# Substitutions in a helical minibinder against a cyclic nucleotide-binding domain

The starting design is a 68-residue minibinder that lays its second and third helices against a cyclic nucleotide-binding domain-containing protein from Myxococcota.

Target sequence: METESLARSLAEQPLVAGMLDAHVEFLSGCAQNVRLSAGKFLFREGQRADNLYLIRSGKIALESHDGGRGTLVVETVGAGDALGWSTLFPPYRWGLDARVVEPALVFAIDGTCLRSKLDADHSFGYAFTRRLLNEVHSRLQRARLQTLDVYRAAP

Starting design: QSLEERRAELDRLLARFLREFPDDEDAQEFFRSFFDFLRKAARENPDMTLEDIRFFARIALEAWRLRL

Backbone model:
Amino acid sequence: METESLARSLAEQPLVAGMLDAHVEFLSGCAQNVRLSAGKFLFREGQRADNLYLIRSGKIALESHDGGRGTLVVETVGAGDALGWSTLFPPYRWGLDARVVEPALVFAIDGTCLRSKLDADHSFGYAFTRRLLNEVHSRLQRARLQTLDVYRAAP
Amino acid sequence: QSLEERRAELDRLLARFLREFPDDEDAQEFFRSFFDFLRKAARENPDMTLEDIRFFARIALEAWRLRL
């Protein structure tokens, strides 16, 4: 019953919604719920990207600490967003810090589990990666609008 | 759009991206792996167009630049 309940709640996530039942059941087998207190870090820049995260609730800030410029919030993500396409491609490394701003509940999908299945079933692997790339695109549109002036200013 | 045309576009885009990051070993590793994925996808999915290839490649490049 717990696996079925996890699969149902997983299927409500935008990344997963509308996927074949067999694929959702597979993902639920790689997934667990994780609760995170405000102030904690979900991950730090340079750490190994071992999970794909699907945000169920809360708010998480992606932060850059570039030299003497201090902390820059690149993007804030919340319910329905996905983090961690970095777990699909080497070097499997987080590029930013992820700080929990509001207490969060996330699905943590194990990267090794996920990659093994994507490699074993290429039609699913392509379909899933295409979905994830579309999610990255949506986040890029949001982040690009926020960072446009920073990139434009250099002589 | 033939498989050969799609492979040629992928080779061209990869070469361009690698030149943008000549001393970044992580970028080199990432883009080579990502383009290997795209080559496999193009081979296995006849409906994948040159436009799709350019779109996915652009997403990967922009995401890398923003470290997403």
């Amino acid at each position: 019953m717990e696996t079925e309940s996890l699969a149902r709640s997983l299927a409500e996530q935008p990344l997963v919604a509308g996927m074949l039942d067999a694929h959702v059941e597979f993902l639920s087998g790689c997934a667990q719920n994780v609760r995170l207190s405000a102030g904690k870090f979900l991950f730090r820049e340079g750490q190994r990207a071992d999970n794909l995260y699907l945000i169920r609730s809360g708010k998480i800030a992606l932060e850059s600490h570039d030299g003497g410029r201090g902390t820059l919030v690149v993007e804030t993500v919340g319910a329905g967003d996905a983090l961690g396409w970095s777990t699909l491609f080497p070097p499997y490394r987080w590029g930013l810090d992820a700080r929990v701003v509001e207490p969060a509940l996330v699905f943590a999908i194990d990267g090794t589990c996920l990659r093994s299945k994507l490699d074993a079933d290429h039609s699913f692997g392509y379909a899933f990666t295409r979905r994830l790339l579309n999610e990255v695109h949506s986040r890029l549109q949001r982040a690009r609008l926020q960072t446009l002036d920073v990139y434009r200013a250099a002589p | 759009q033939s498989l050969e045309e799609r492979r040629a576009e992928l080779d061209r885009l990869l070469a361009r991206f690698l030149r943008e990051f000549p001393d970044d070993e992580d970028a080199q590793e990432f883009f080579r792996s990502f383009f290997d994925f795209l080559r496999k996808a193009a081979r296995e999915n006849p409906d994948m167009t040159l436009e799709d290839i350019r779109f996915f490649a652009r997403i990967a490049l922009e995401a890398w630049r923003l470290r997403l």

Binder helix 2 sets Phe30, Phe34 and Phe37 against a surface that includes the target's Trp85 and Phe89. Helix 3 follows the target helix bearing Arg130, Leu133 and His137, and the binder's Arg67 reaches the target's Glu45 and Asp66.

All structures and outcomes here come from a structural model, so they are plausible predictions that no experiment has checked. Each candidate carries one or more substitutions in the binder and is compared with the reference, the best design so far.

## Phe55→Ala

Phe55→Ala ranks level with the reference. The helix 3 phenylalanine lies against the target's His137, whereas alanine makes no lasting contact, and binder Ala60 now meets the target's Trp85. The ring seems dispensable, but with no gain the reference stays.

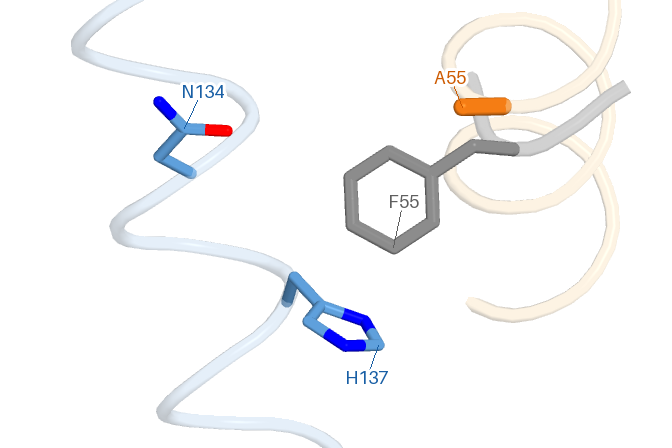
Phe55→Ala near Asn134 and His137, with the old side chain gray, the new one orange and target residues blue. Dashes in these pictures mark polar contacts in a single prediction; the discussion ignores those that don't recur across predictions.

## Phe30→Glu

Phe30→Glu underperforms badly in silico. From helix 2, the phenylalanine rests on the target's Trp85 and Phe89; with glutamate, the binder cannot be placed reliably at all. Burying a carboxylate against aromatic rings is probably too costly.

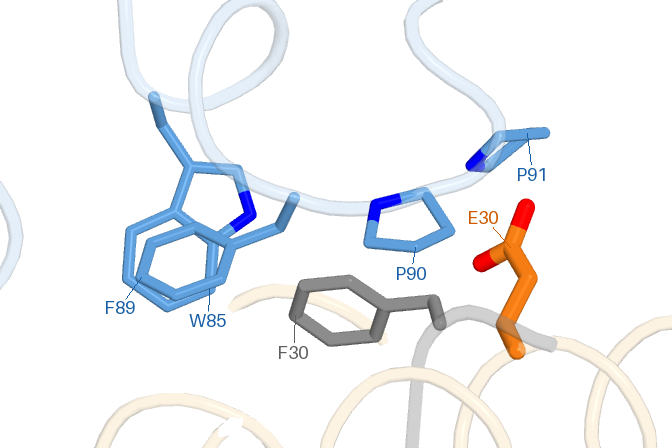
Phe30→Glu with the target's Trp85, Phe89, Pro90 and Pro91.

## Ile59→Phe

With Ile59→Phe, the candidate ranks far lower. Isoleucine on helix 3 fits against the target's Leu133, Val136 and His137, and the ring trades His137 for Trp85 and Leu140. Over on helix 2, binder Asp26 loses its salt bridge to the target's Arg93, suggesting that the extra bulk shifts the whole binder.

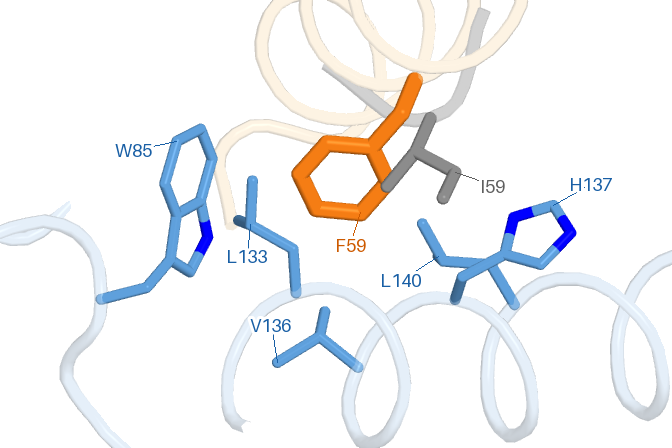
Ile59→Phe among the target's Trp85, Leu133, Val136, His137 and Leu140.

## Asp26→Lys, Glu44→Ser, Asn45→Leu and Arg67→Gln

Together these substitutions underperform by a wide margin. Lys26 gives up the salt bridge to the target's Arg93, and Ser44 lets go of its His122, though Leu45 still touches its Tyr126. Gln67 stays on the target's Gly95 and Leu96 but loses the polar links to Glu45, Asp66 and Ser64. No single loss can be blamed.

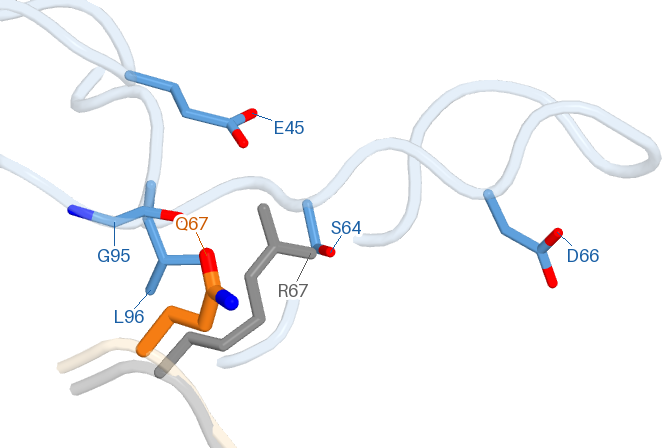
Arg67→Gln with the target's Glu45, Ser64, Asp66, Gly95 and Leu96.

## Glu62→Tyr

Glu62→Tyr ranks lower than the reference. Both side chains reach from helix 3 to the target's Leu140, but tyrosine cannot form the salt bridge with its Arg144. Binder Arg67 also loses its hydrogen bond to the target's Ser64, and either loss may contribute.

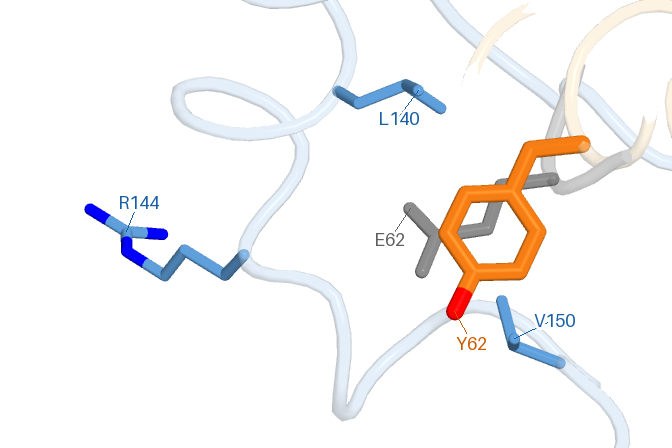
Glu62→Tyr near the target's Leu140, Arg144 and Val150.

## Glu29→Tyr, Met48→Gly, Ile59→Ala and Arg67→Phe

This combination ranks far lower, and no dependable binding pose emerges. Previously, Glu29 lay on the target's Pro90 and Pro91, and Met48 grazed its Tyr126. Trimming the binder's Ile59 while removing the charge of its Arg67 plausibly hurts, but the effects cannot be separated.

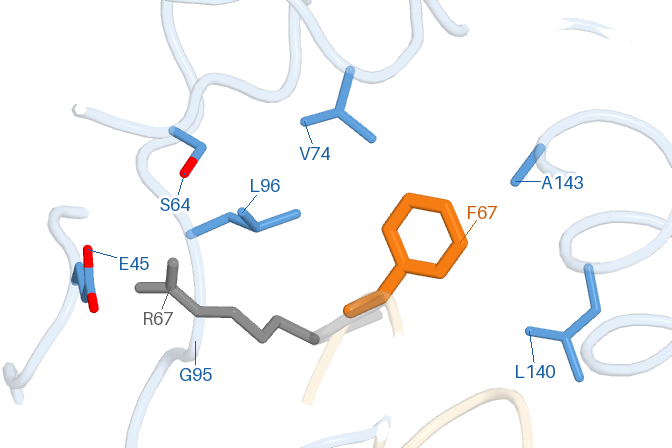
Arg67→Phe with the target's Glu45, Ser64, Gly95, Leu96 and neighbors.

## Arg67→Tyr

On its own, Arg67→Tyr underperforms in silico. Near the binder's C-terminus, tyrosine finds the target's Leu62, Leu96 and Leu140 and hydrogen-bonds to its Glu75 and Gly95 backbone. These apparently do not make up for arginine's bonds to the target's Glu45, Asp66 and Ser64, an acidic, polar patch suited to a positive charge.

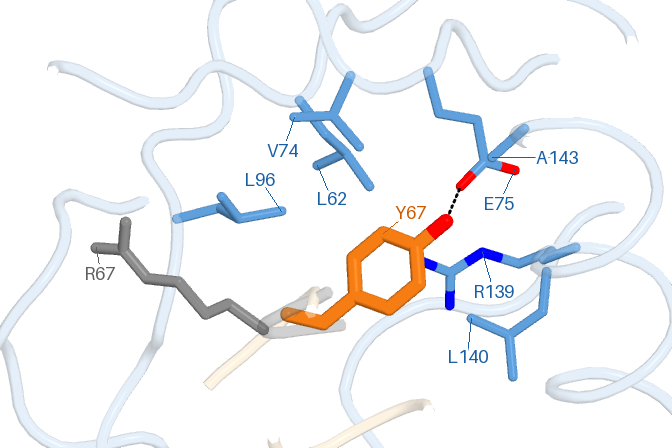
Arg67→Tyr near the target's Leu62, Glu75, Leu96 and Leu140.

## Met48→Phe

Met48→Phe outperforms the reference in silico and replaces it. In the loop between helices 2 and 3, methionine only brushes the target's Tyr126, while phenylalanine settles against it, probably helped by its broad, rigid face. Binder Phe37 leaves Tyr126, and binder Lys40 gains a hydrogen bond to the target's His122.

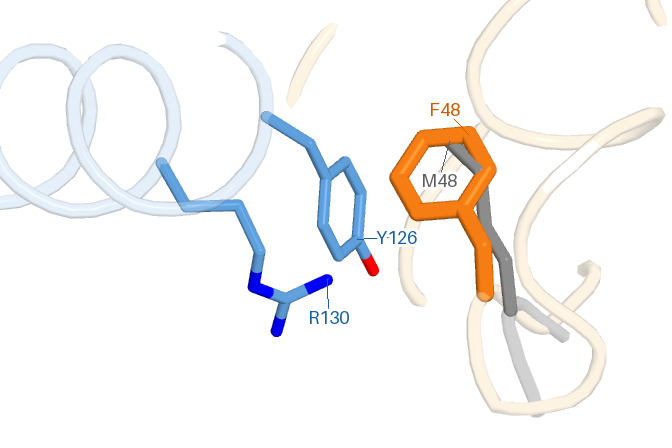
Met48→Phe beside the target's Tyr126 and Arg130.

## Glu29→Met, Phe34→Ile, Phe48→Leu and Trp64→Leu

The candidate with these substitutions ranks much lower. Met29 keeps the target's Pro90 and Pro91, and binder position 64 makes no stable contact either way. Ile34 no longer reaches the target's Leu133, and Leu48 touches its Tyr126 without a ring. Thinner aromatic packing is a reasonable explanation, though untested separately.

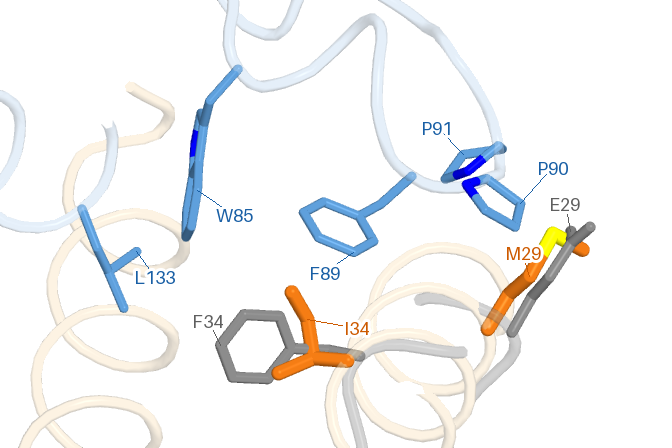
Phe34→Ile and Glu29→Met with the target's Trp85, Phe89, Pro90, Pro91 and Leu133.

## Phe37→Tyr

Phe37→Tyr ranks below the reference. Either ring on helix 2 contacts the target's Phe89 and Thr129, so the contacts offer little explanation. The hydroxyl finds no target partner here, which may carry a desolvation cost.

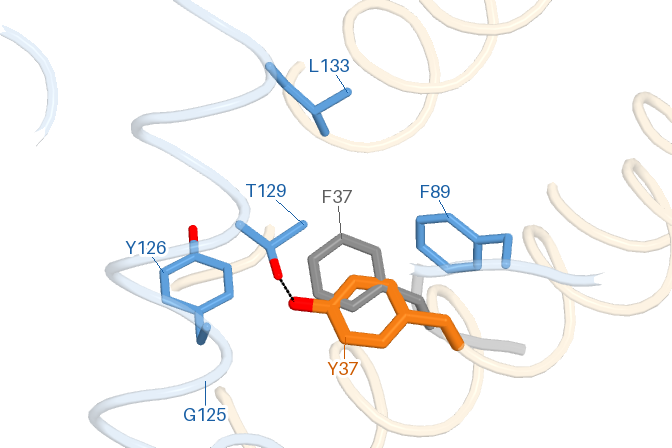
Phe37→Tyr near the target's Phe89, Gly125, Tyr126, Thr129 and Leu133.

## Ala41→Leu

Ala41→Leu ranks higher and becomes the reference. Alanine on helix 2 touches only the target's Tyr126; leucine also covers His122 and Gly125, seemingly filling the space left by glycine's lack of a side chain. Binder Phe37 now reaches the target's Leu118 and Gly125, and binder Asn45 bonds to the His122 backbone. The gain comes despite losses elsewhere, including binder Phe34's contact with the target's Leu133.

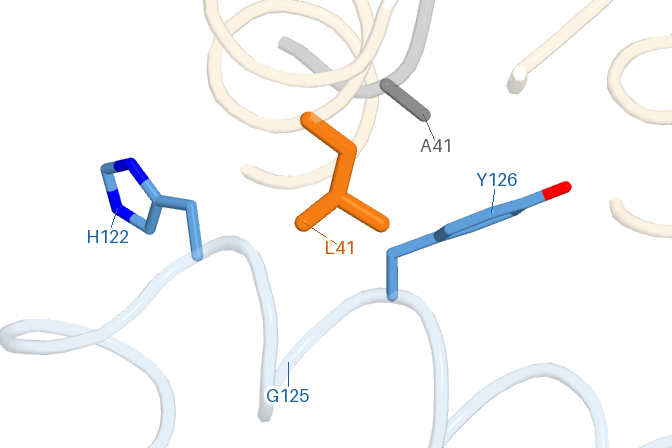
Ala41→Leu against the target's His122, Gly125 and Tyr126.

## Glu44→Gly, Asn45→Ser, Ile59→Asp and Arg65→Lys

In silico, this set underperforms heavily. Gly44 and Ser45 lose the hydrogen bonds to the target's His122, while binder position 65 stays clear of the interface. Asp59 bonds to the target's His137 but abandons Leu133 and Val136. A charge on that hydrophobic patch is a likely, though not isolated, cause.

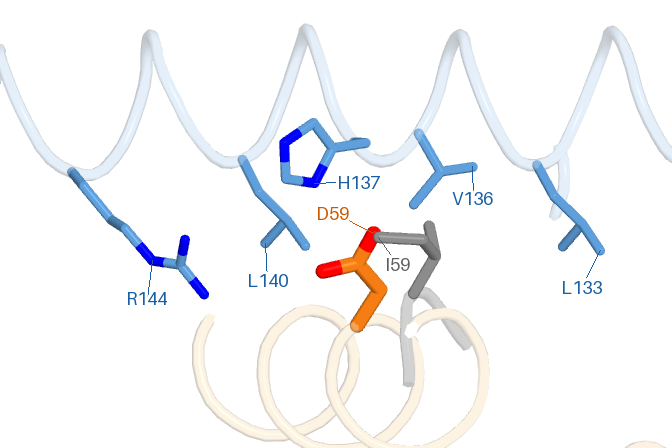
Ile59→Asp with the target's Leu133, Val136, His137, Leu140 and Arg144.

## Leu68→Phe

Leu68→Phe leaves the ranking essentially unchanged and is not kept. The terminal residue still lies on the target's Leu140, adding contact with its Arg139 and a backbone hydrogen bond to its Ser86. Extra contacts at a chain end evidently need not improve a design.

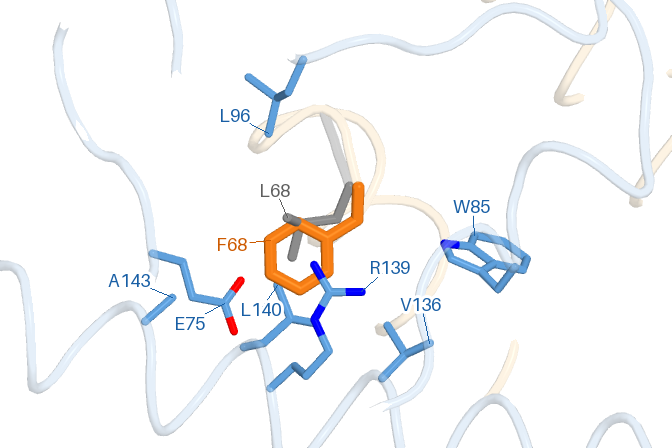
Leu68→Phe near the target's Trp85, Arg139, Leu140 and neighbors.

## Glu44→Lys, Phe56→Tyr, Glu62→Ser and Arg67→Met

These substitutions put the candidate far below the reference. Lys44 leaves the target's His122, while Ser62 stays on its Leu140. On helix 3, Tyr56 hydrogen-bonds to the target's Arg130 but loses packing on Tyr126 and Thr129. Met67 forfeits the bonds to the target's Glu45, Ser64 and Gly95, echoing earlier replacements of this arginine, although the blame may be shared.

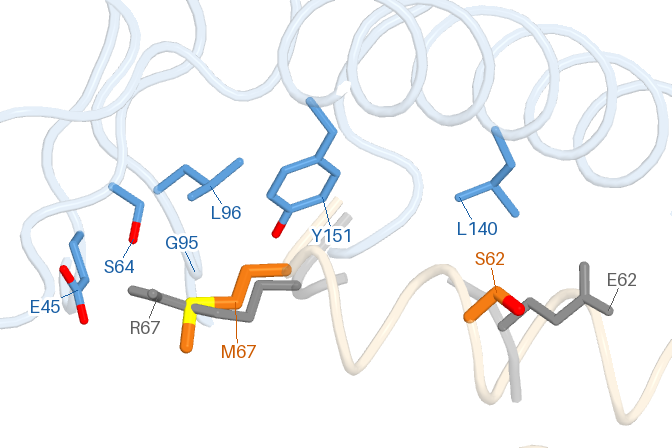
Arg67→Met and Glu62→Ser with the target's Glu45, Ser64, Gly95, Leu96 and Leu140.

## Phe37→Tyr, Asp47→Glu, Asp52→Glu and Ile59→Val

This candidate outperforms the reference in silico, and all its substitutions carry forward. Tyr37 now hydrogen-bonds to the backbone of the target's Leu118. Glu47 in the loop and Glu52 on helix 3 both pack on the target's Tyr126, Glu52 keeping a hydrogen bond there but losing the Arg130 salt bridge. Val59 retains the target's Leu133, Val136 and His137.

Tyrosine at 37 ranked lower earlier; its hydroxyl may now have a partner because Leu41 repositions the ring. Still, no one substitution can take the credit.

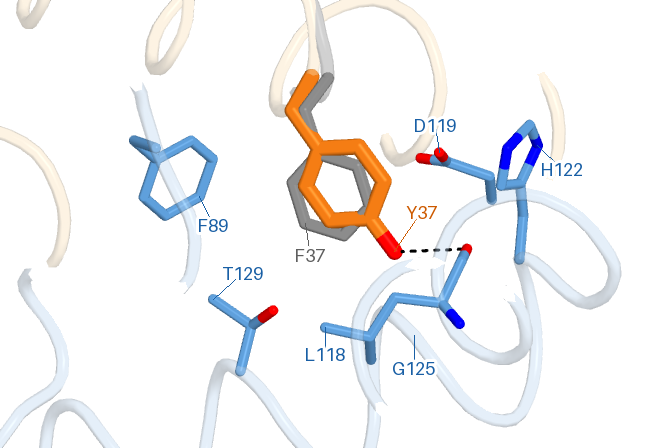
Phe37→Tyr near the target's Phe89, Leu118, Asp119 and His122.

## Glu29→Trp

Glu29→Trp ranks about the same, so glutamate stays. Both side chains lie from helix 2 across the target's Pro90 and Pro91. Aromatic rings often stack well on proline, but here the larger surface brings no evident benefit.

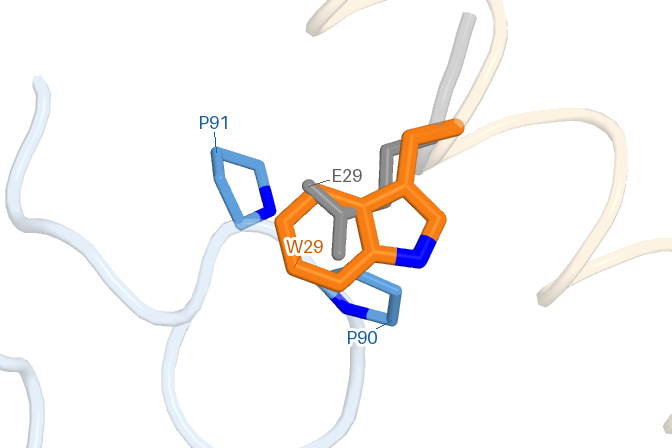
Glu29→Trp over the target's Pro90 and Pro91.

## Leu41→Trp

Leu41→Trp underperforms the reference in silico. Tryptophan covers the same target residues, His122, Gly125, Tyr126 and Thr129, but binder Tyr37 and Asn45 lose their hydrogen bonds to the target backbone, Tyr37 turning to the target's Asp119. A space that alanine underfills is probably overfilled by tryptophan.

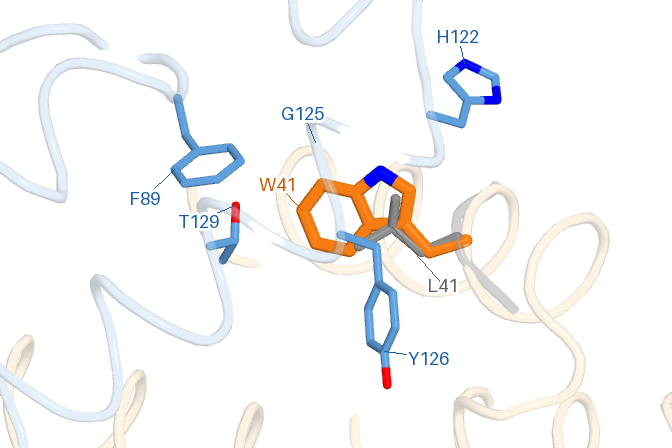
Leu41→Trp with the target's Phe89, His122, Gly125, Tyr126 and Thr129.

## Glu44→Thr

Glu44→Thr neither raises nor lowers the ranking appreciably, and the reference stands. At the end of helix 2, threonine still touches the target's His122 without glutamate's hydrogen bond, suggesting that this bond matters little.

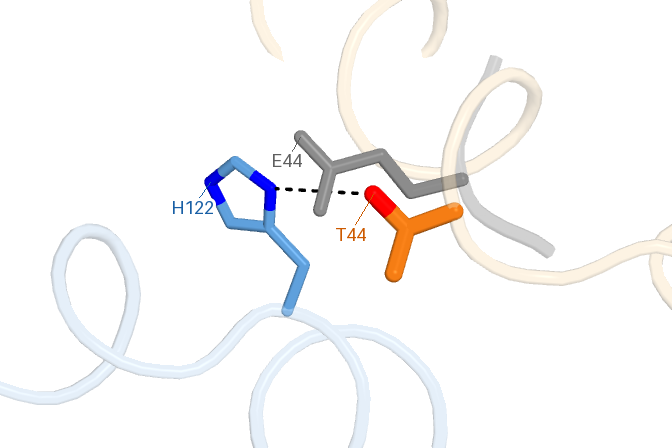
Glu44→Thr beside the target's His122.

## Glu44→Arg

With Glu44→Arg, the candidate ties with the reference and is set aside. Arginine likewise keeps the packing on the target's His122 and drops the hydrogen bond. Even reversed charge appears tolerable here.

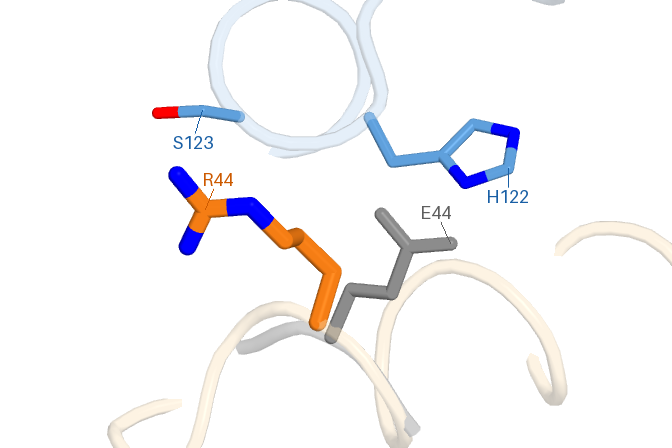
Glu44→Arg near the target's His122 and Ser123.

## The final design and what the target wants

The best design carries Phe37→Tyr, Ala41→Leu, Asp47→Glu, Met48→Phe, Asp52→Glu and Ile59→Val. It ranks far higher than the start, with a confidently predicted interface.

Final design: QSLEERRAELDRLLARFLREFPDDEDAQEFFRSFFDYLRKLARENPEFTLEEIRFFARVALEAWRLRL

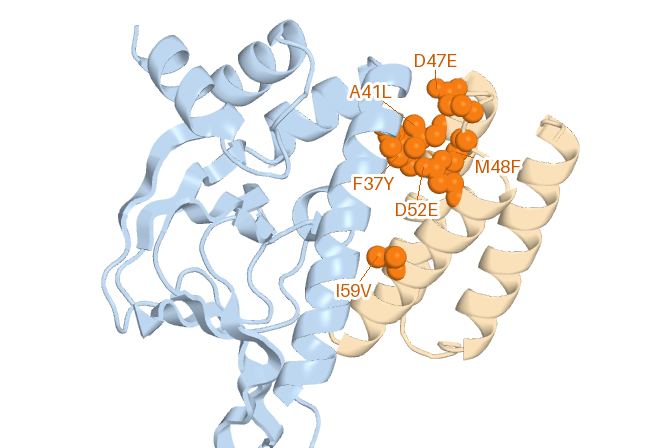
The final complex, with the target pale blue, the binder pale orange and side chains that differ from the start as orange spheres.

The predictions favor a hydrophobic center: binder Phe30 and Phe34 on the target's Trp85 and Phe89, Phe56 on its Leu133, and a compact branched residue, valine or isoleucine, at binder position 59. The clearest gains come from packing around the target's His122, Gly125 and Tyr126, with a medium-sized leucine at binder position 41 and phenylalanine at 48. Tyrosine at 37 appears acceptable when its hydroxyl has a partner.

Among the binder's charges, the predictions favor keeping Arg67 by the target's Glu45, and prefer glutamate to tyrosine at 62. Binder positions 29, 44, 55 and 68 tolerate the single substitutions tried. What to avoid, by these predictions, is a carboxylate in the hydrophobic center, oversized rings at 41 or 59, and trading Arg67's polar bonds for more packing.